# Tuning a nanobody against a cyanobacterial zinc-binding domain

The target is a chemoreceptor zinc-binding domain-containing protein from Cyanophyceae, and the sequence used may be just one domain of it.

Target sequence: MVNFSLAKAKHAIWNVKLTTFIGCNNAAAPENCLVSYRDCQFGKWLYTQGLSGYRTLAEMREIELVHRQLHQMALEVIQLKEANQIQMAQEKVIEMQIVSQRMMQLMDKVAQTATVSSQN

Starting binder, a 124-residue nanobody: QVQLVESGGGLVQAGDSLRVSCAGSGFTDRVVIMGWFRQAPGKEREFVASIYDDDDEYYADSVRGRFTISRDNAESMMYLQMNSLKPEDTAVYYCAALIRRRPSPNGPRLSIYWGQGTQVTVSS

The two are predicted to dock like this:
């Protein structure tokens, strides 16, 4: 069974690292925010297990696009922090948290579909 | 044009209840999450509560059990019922909406809209 809970946890850690980066003057940008959307911990799960099992679900396709949007937003946060625009970076992270909530909702819907299908 | 307008803020005493409202207009696409955030003086804006398009509700630990989020889709309204208010709840309260735009060649895009905020002050 594909482990949706582990994938959600990988994303939550990514969010915490980005928030910590903004709050620390000397923190280096988190490495998972500097790699492509395919190569972060959540992205590796998405392109090896998530999509291979559930590509035809509309929810899974939206997860892929929302995840790409989150990586674009993360690069904007890093650019704002490096330009010393800390308040704007903080506002963008809050917006990313809302977008992340949508991705987590979609993950739960796909997990529910997977459970029903395995029972039938 | 999407607009969100909060109302219902005010000055109350510790232990009182207050309900804040968020009126939405201009929704031409699917609203997938609505929520409340707050910002106290000198602090970062923080999450308070959210309600999803399937009616699931989520709360920050500091307000769970005291605050209740709800919505009325027919009237495009969202509410936050705040009970057992504490001085620590003093903040500007903002509503937010996450809207899924129609698909484009690059796929669907989520847009975030914010209200202007309503002040809630809880005196001891």
């Amino acid at each position: 069974m594909v482990n949706f809970s582990l994938a959600k946890a990988k994303h939550a850690i990514w969010n915490v690292k980005l928030t910590t980066f903004i709050g620390c003057n000397n923190a280096a940008a988190p490495e998972n925010c500097l790699v492509s959307y395919r190569d972060c911990q959540f992205g590796k799960w998405l392109y090896t297990q998530g999509l291979s099992g559930y590509r035809t679900l509309a929810e899974m396709r939206e997860i892929e696009l929302v995840h790409r949007q989150l990586h674009q937003m993360a690069l904007e946060v890093i650019q704002l922090k490096e330009a010393n625009q800390i308040q704007m970076a903080q506002e963008k992270v809050i917006e990313m948290q809302i977008v992340s909530q949508r991705m987590m909702q979609l993950m739960d819907k796909v997990a529910q579909t997977a459970t029903v299908s395995s029972q039938n | 044009q999407v607009q969100l307008v909060e109302s219902g803020g005010g000055l109350v005493q510790a232990g009182d209840s207050l309900r804040v409202s968020c009126a939405g207009s201009g929704f031409t696409d699917r609203v997938v999450i609505m929520g409340w955030f707050r910002q106290a003086p000198g602090k970062e804006r923080e999450f308070v509560a959210s309600i999803y398009d399937d009616d699931d509700e989520y709360y920050a630990d500091s307000v769970r059990g005291r605050f209740t989020i709800s919505r009325d889709n027919a009237e495009s309204m969202m509410y936050l019922q705040m009970n057992s208010l504490k001085p620590e709840d003093t903040a500007v309260y903002y509503c937010a909406a996450l809207i899924r735009r129609r698909p484009s060649p690059n796929g669907p895009r989520l847009s975030i809209y914010w209200g202007q905020g309503t002040q809630v002050t809880v005196s001891s």

The site is a helical surface combining hydrophobic target residues (Leu65, Val66, Ile94, Ile98, Val99) with polar and charged ones (Glu62, Gln69, Gln101, Arg102, Gln105). Numbering runs sequentially along each chain, not by an antibody scheme. All structures and binding changes here are computed, not measured. Each variant is built on and compared with the current lead, initially the starting nanobody.

## 1. Leu110→Gly

The Leu110→Gly variant is predicted to reduce affinity. In CDR3, Leu110 rests against target Val66 and Arg102, while its backbone hydrogen-bonds to target Gln69. The variant cannot be placed reliably, probably because glycine removes that packing and loosens the loop.

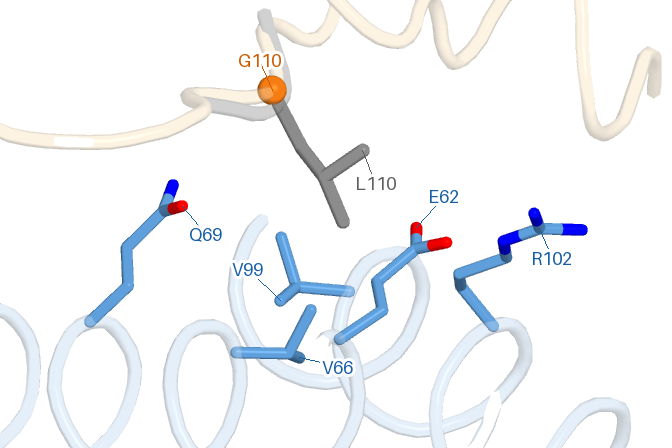
Leu110→Gly overlaid on the lead's pose, with the old side chain gray, the new residue orange, and target residues including Val66, Gln69 and Arg102 blue. In every panel, a dashed line is a polar contact in that particular model; the text goes by what most predictions agree on, which may be fewer bonds.

## 2. Asp54→Glu/Tyr58→Phe

Bearing Asp54→Glu/Tyr58→Phe, the binder is expected to bind less strongly. Both CDR2 residues are peripheral: Asp54 grazes target Gln105 and Lys109, and Tyr58 grazes target Asp108. No dependable pose emerges, and the pairing obscures which substitution matters.

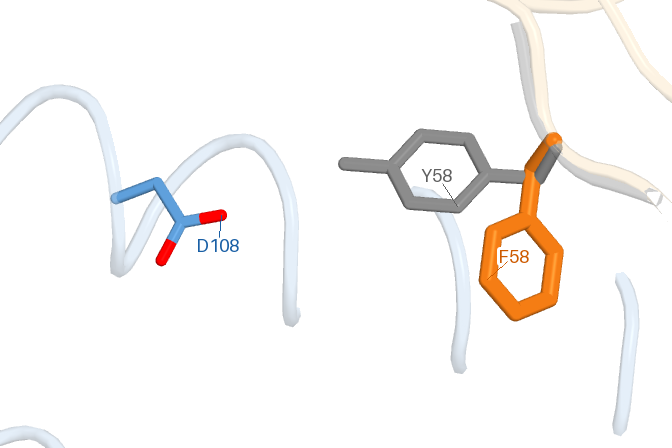
Tyr58→Phe overlaid on the lead's pose, beside target Asp108.

## 3. Asp54→Glu

Here's the takeaway for Asp54→Glu alone: predicted binding deteriorates. The pose is again uncertain, so the previous loss need not involve position 58. Glutamate keeps the charge and adds only a methylene, and aspartate's faint contacts don't explain the sensitivity.

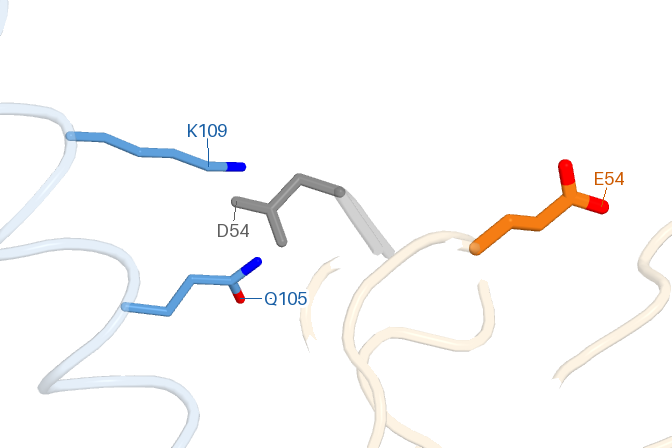
Asp54→Glu overlaid on the lead's pose, near target Gln105 and Lys109.

## 4. Pro108→Ser

Honestly, the Pro108→Ser mutant looks like a wash in the model. Proline in CDR3 leans on target Leu65, whereas serine only brushes it, suggesting that this contact contributes little. The lead is unchanged.

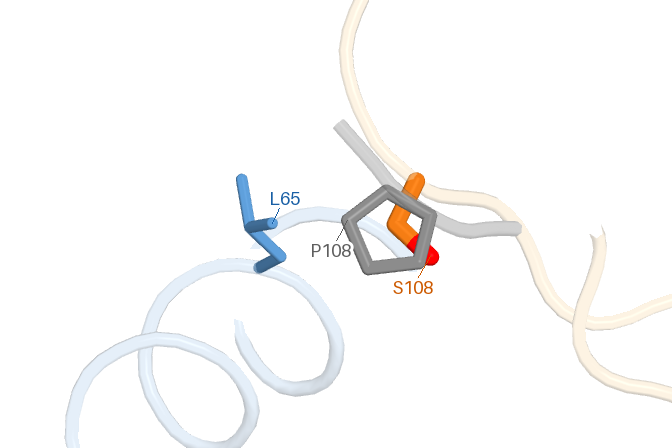
Pro108→Ser beside target Leu65.

## 5. Asp54→Asn/Leu98→Phe

The Asp54→Asn/Leu98→Phe variant lowers computed affinity. The binder's Leu98, in CDR3, nestles against target Ile98, Val99 and Arg102, and the variant has no trustworthy pose. Phenylalanine may crowd that spot, but asparagine also removes a negative charge near target Lys109, so either could be responsible.

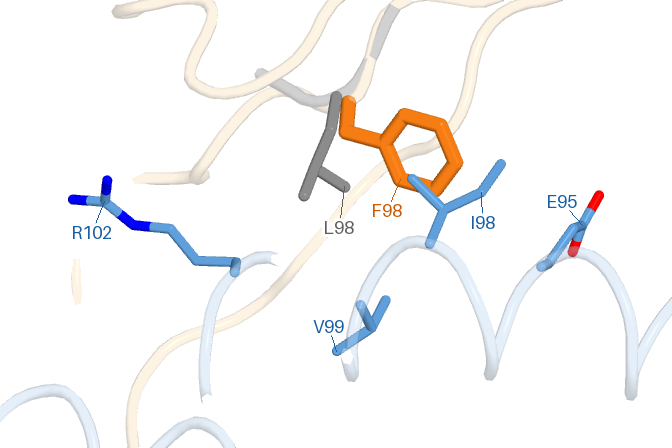
Leu98→Phe overlaid on the lead's pose, among target Glu95, Ile98, Val99 and Arg102.

## 6. Pro108→Ser/Arg109→Ile

With Pro108→Ser/Arg109→Ile, the binder is predicted to bind far more strongly. The binder's Arg109 lay against target Gln69. Isoleucine instead meets target Leu65 and Val66 and hydrogen-bonds to Gln69 through its backbone, while Ser108 shifts toward Gln69.

Serine alone was neutral, so isoleucine probably drives the gain by covering a hydrophobic patch, though it may need serine beside it. Both substitutions enter the current lead.

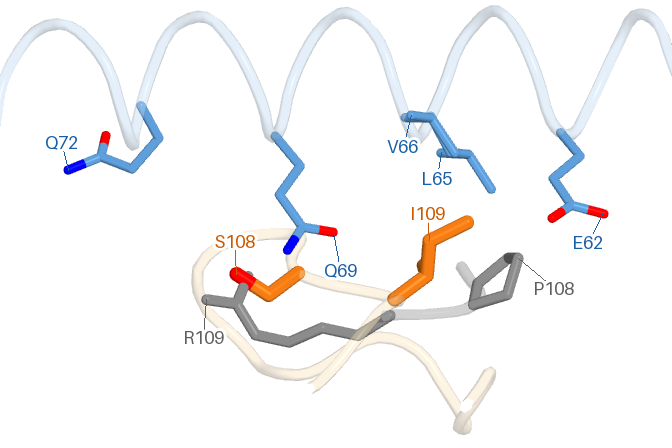
Pro108→Ser and Arg109→Ile with target Leu65, Val66 and Gln69.

## 7. Arg100→Gly/Leu110→Lys

For Arg100→Gly/Leu110→Lys, modelled binding deteriorates sharply. The complex becomes too uncertain to read. Glycine cannot make CDR3 Arg100's salt bridge with target Glu62, and lysine would bring positive charge near target Val66 and Arg102. Both are plausible costs, and this variant cannot separate them.

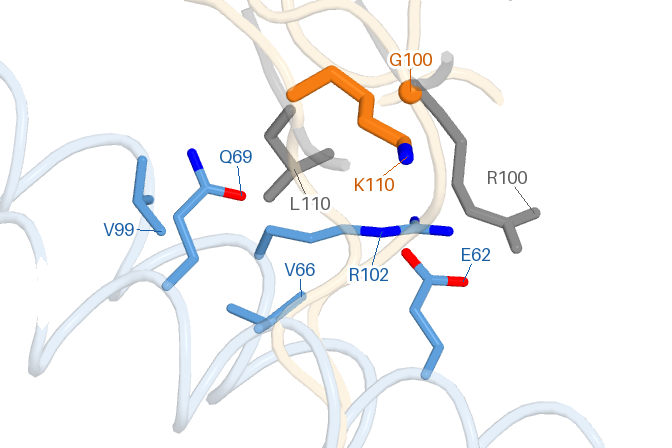
Arg100→Gly and Leu110→Lys overlaid on the lead's pose, near target Glu62, Val66 and Arg102.

## 8. Ile112→Val

The Ile112→Val mutant looks like an improvement in the prediction. This CDR3 isoleucine touches target Glu95 and Val99, and valine keeps Glu95 while drawing away from Val99. A lost contact doesn't explain a gain, although a smaller side chain might let the loop settle more comfortably. Val112 joins the current lead.

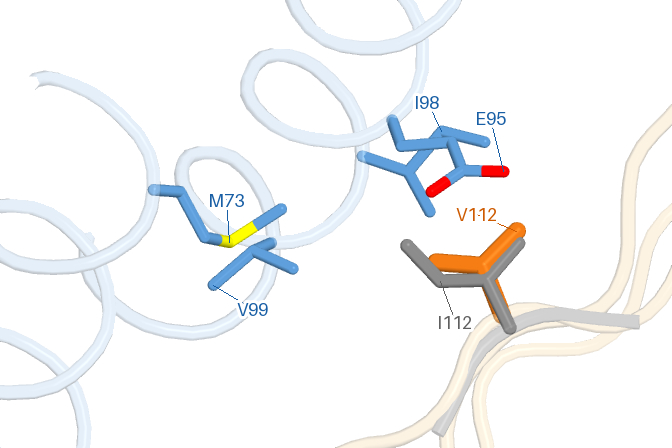
Ile112→Val near target Glu95, Ile98 and Val99.

## 9. Asp53→Tyr/Leu110→His

The Asp53→Tyr/Leu110→His variant greatly reduces predicted affinity. Asp53 in CDR2 forms a salt bridge with target Arg102 and a hydrogen bond with target Gln105, whereas tyrosine merely skims Arg102. His110 keeps the backbone bond to target Gln69 and adds a hydrogen bond to target Glu62, but gives up leucine's packing. The new bond apparently cannot cover the combined losses.

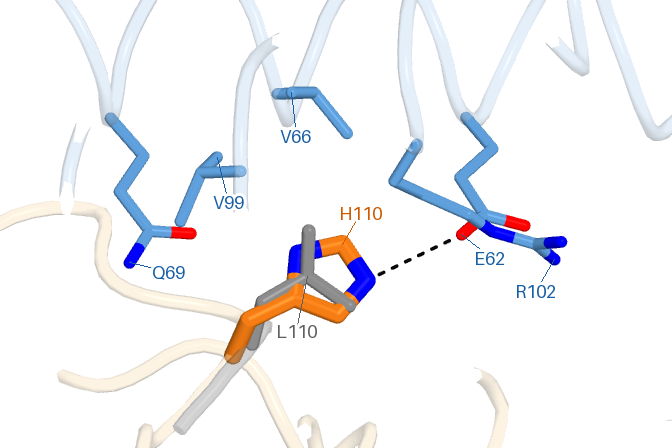
Leu110→His among target Glu62, Val66, Gln69 and Arg102.

## 10. Asp53→Phe

Carrying Asp53→Phe, the binder is expected to bind far less strongly. Phenylalanine hardly reaches target Arg102, and the salt bridge and hydrogen bond disappear. The damage spreads to CDR3, where Leu98, Ser108 and Ile109 lose contact with target Arg102, Gln69 and Leu65, respectively. The aspartate seems to help seat the whole nanobody.

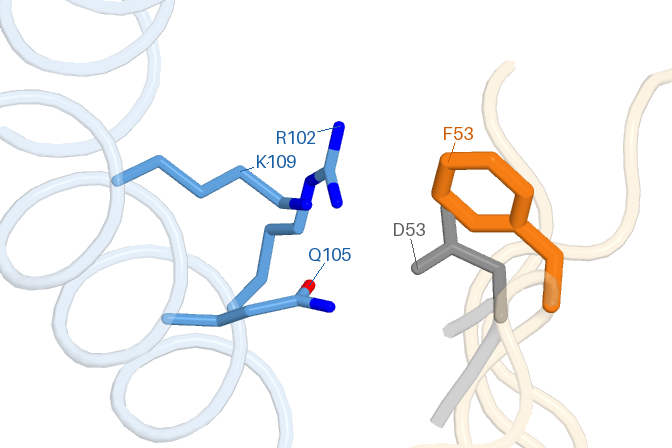
Asp53→Phe near target Arg102, Gln105 and Lys109.

## 11. Asp54→His

The verdict on Asp54→His is that computed binding deteriorates. Histidine lies against target Lys109 and hydrogen-bonds to it, where aspartate made only glancing contact, so the contacts don't account for the result. Perhaps a side chain that is both short and acidic best suits this loop.

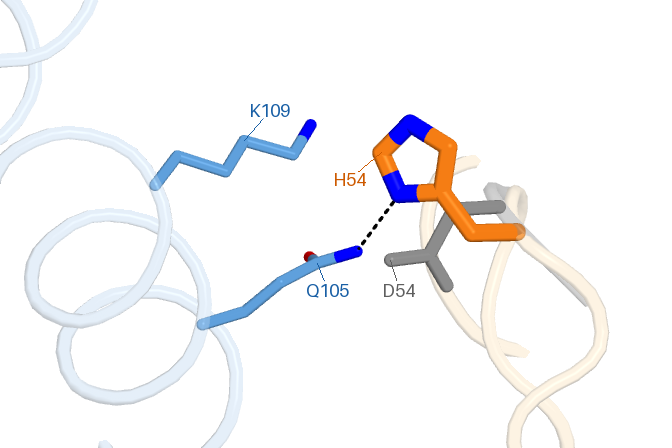
Asp54→His near target Gln105 and Lys109.

## 12. Ser50→His

The Ser50→His mutant looks like a wash as modelled. Serine in CDR2 scarcely reaches target Gln101, while histidine presses against it and the binder's Tyr52 gains a hydrogen bond to it. The extra contact brings no clear predicted benefit, so Ser50 stays.

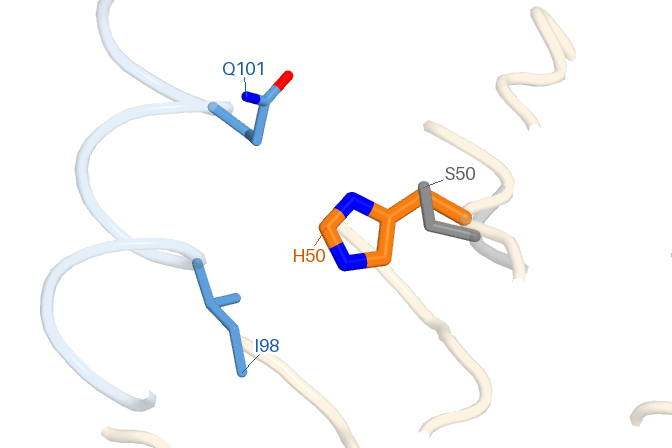
Ser50→His near target Ile98 and Gln101.

## 13. Tyr52→Phe

The Tyr52→Phe variant enhances predicted affinity. Either ring at this CDR2 position lies against target Gln101 and Gln105, but the surroundings change: the binder's Ile33 now meets target Ile98, and its Phe47 and Tyr58 meet Gln101. Dropping the hydroxyl may let this face sit closer to the helix. Phe52 is carried into the current lead.

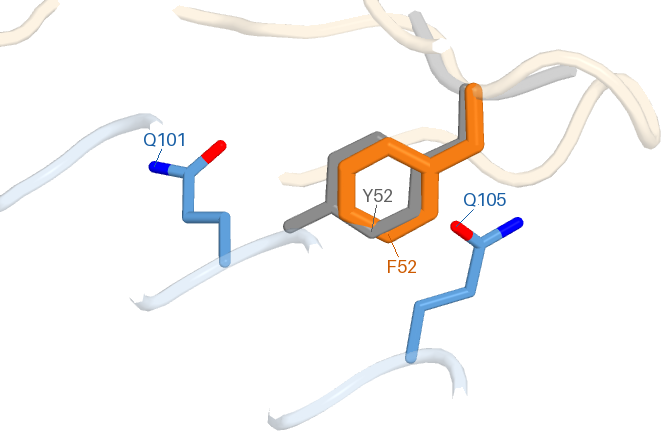
Tyr52→Phe against target Gln101 and Gln105.

## 14. Asp54→Glu

Bearing Asp54→Glu, the updated lead is predicted to bind much less strongly. Aspartate still only grazes target Gln105 and Lys109, yet the glutamate version again has no reliable placement. The preference for aspartate persists despite changes elsewhere in the binder.

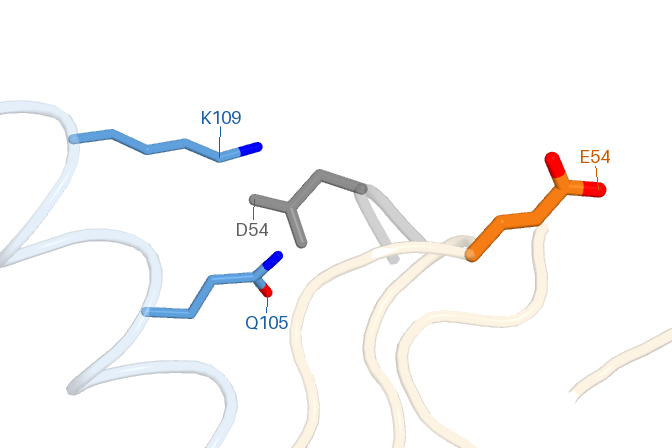
Asp54→Glu overlaid on the updated lead's pose, near target Gln105 and Lys109.

## 15. Ile33→Val/Val112→Trp

Here's the takeaway for Ile33→Val/Val112→Trp: expected binding falls steeply. In the lead, CDR1 Ile33 contacts target Ile98, Gln101 and Arg102, and Val112 sits against target Glu95 and Ile98. The variant's pose is unresolved. Tryptophan may be too bulky, consistent with valine outperforming isoleucine there, but shortening Ile33 could also contribute.

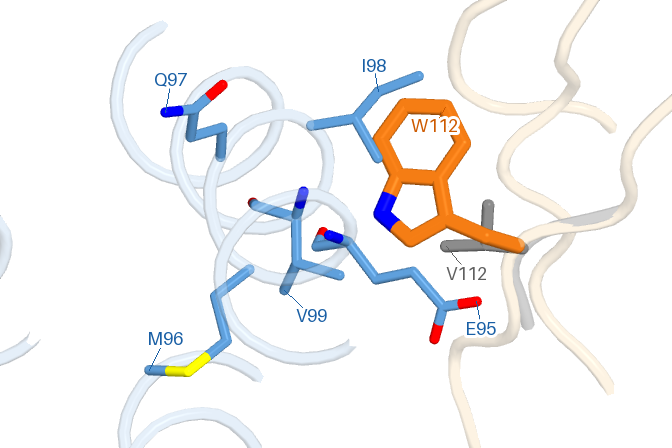
Val112→Trp overlaid on the lead's pose, near target Glu95, Ile98 and Val99.

## What this target wants from a binder

The best design overall carries Tyr52→Phe/Pro108→Ser/Arg109→Ile/Ile112→Val. It has a confidently modelled interface and is predicted to bind far more strongly than the starting nanobody.

Final sequence: QVQLVESGGGLVQAGDSLRVSCAGSGFTDRVVIMGWFRQAPGKEREFVASIFDDDDEYYADSVRGRFTISRDNAESMMYLQMNSLKPEDTAVYYCAALIRRRPSPNGSILSVYWGQGTQVTVSS

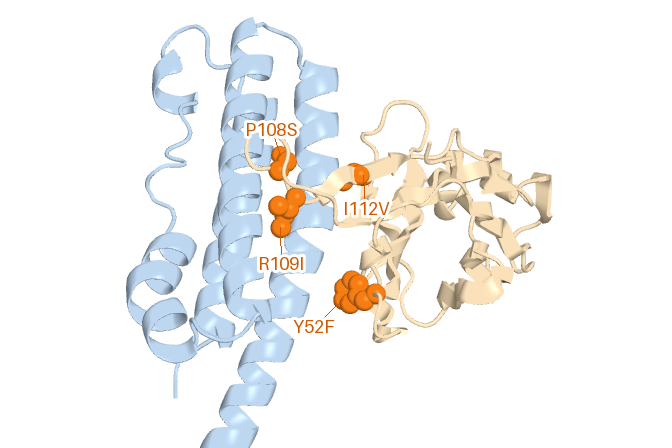
The final complex, with the target pale blue, the binder pale orange, and side chains that differ from the start as orange spheres.

The predictions favor aliphatic side chains in CDR3: Ile109 over target Leu65 and Val66, and Leu110 against target Val66 and Arg102, each with a backbone hydrogen bond to target Gln69. They also favor compact Val112 near target Glu95 and hydroxyl-free Phe52 against target Gln101 and Gln105.

Among the binder's charged residues, Asp53 appears essential for pairing with target Arg102. Arg100 bridges to target Glu62, though it was never changed alone. The binder's Ile33 and Leu98 cover target Ile98 and Arg102, while its untested framework residues Phe37, Arg45 and Trp114 gather around target Ile94.

The predictions argue against aromatics at binder position 53, glycine at 110, and replacing Asp54, however peripheral it looks. Bulky rings at binder positions 98 and 112, and lysine or histidine at 110, are suspect too, though seen only in paired substitutions. Added contacts alone do not guarantee better predicted binding on this surface.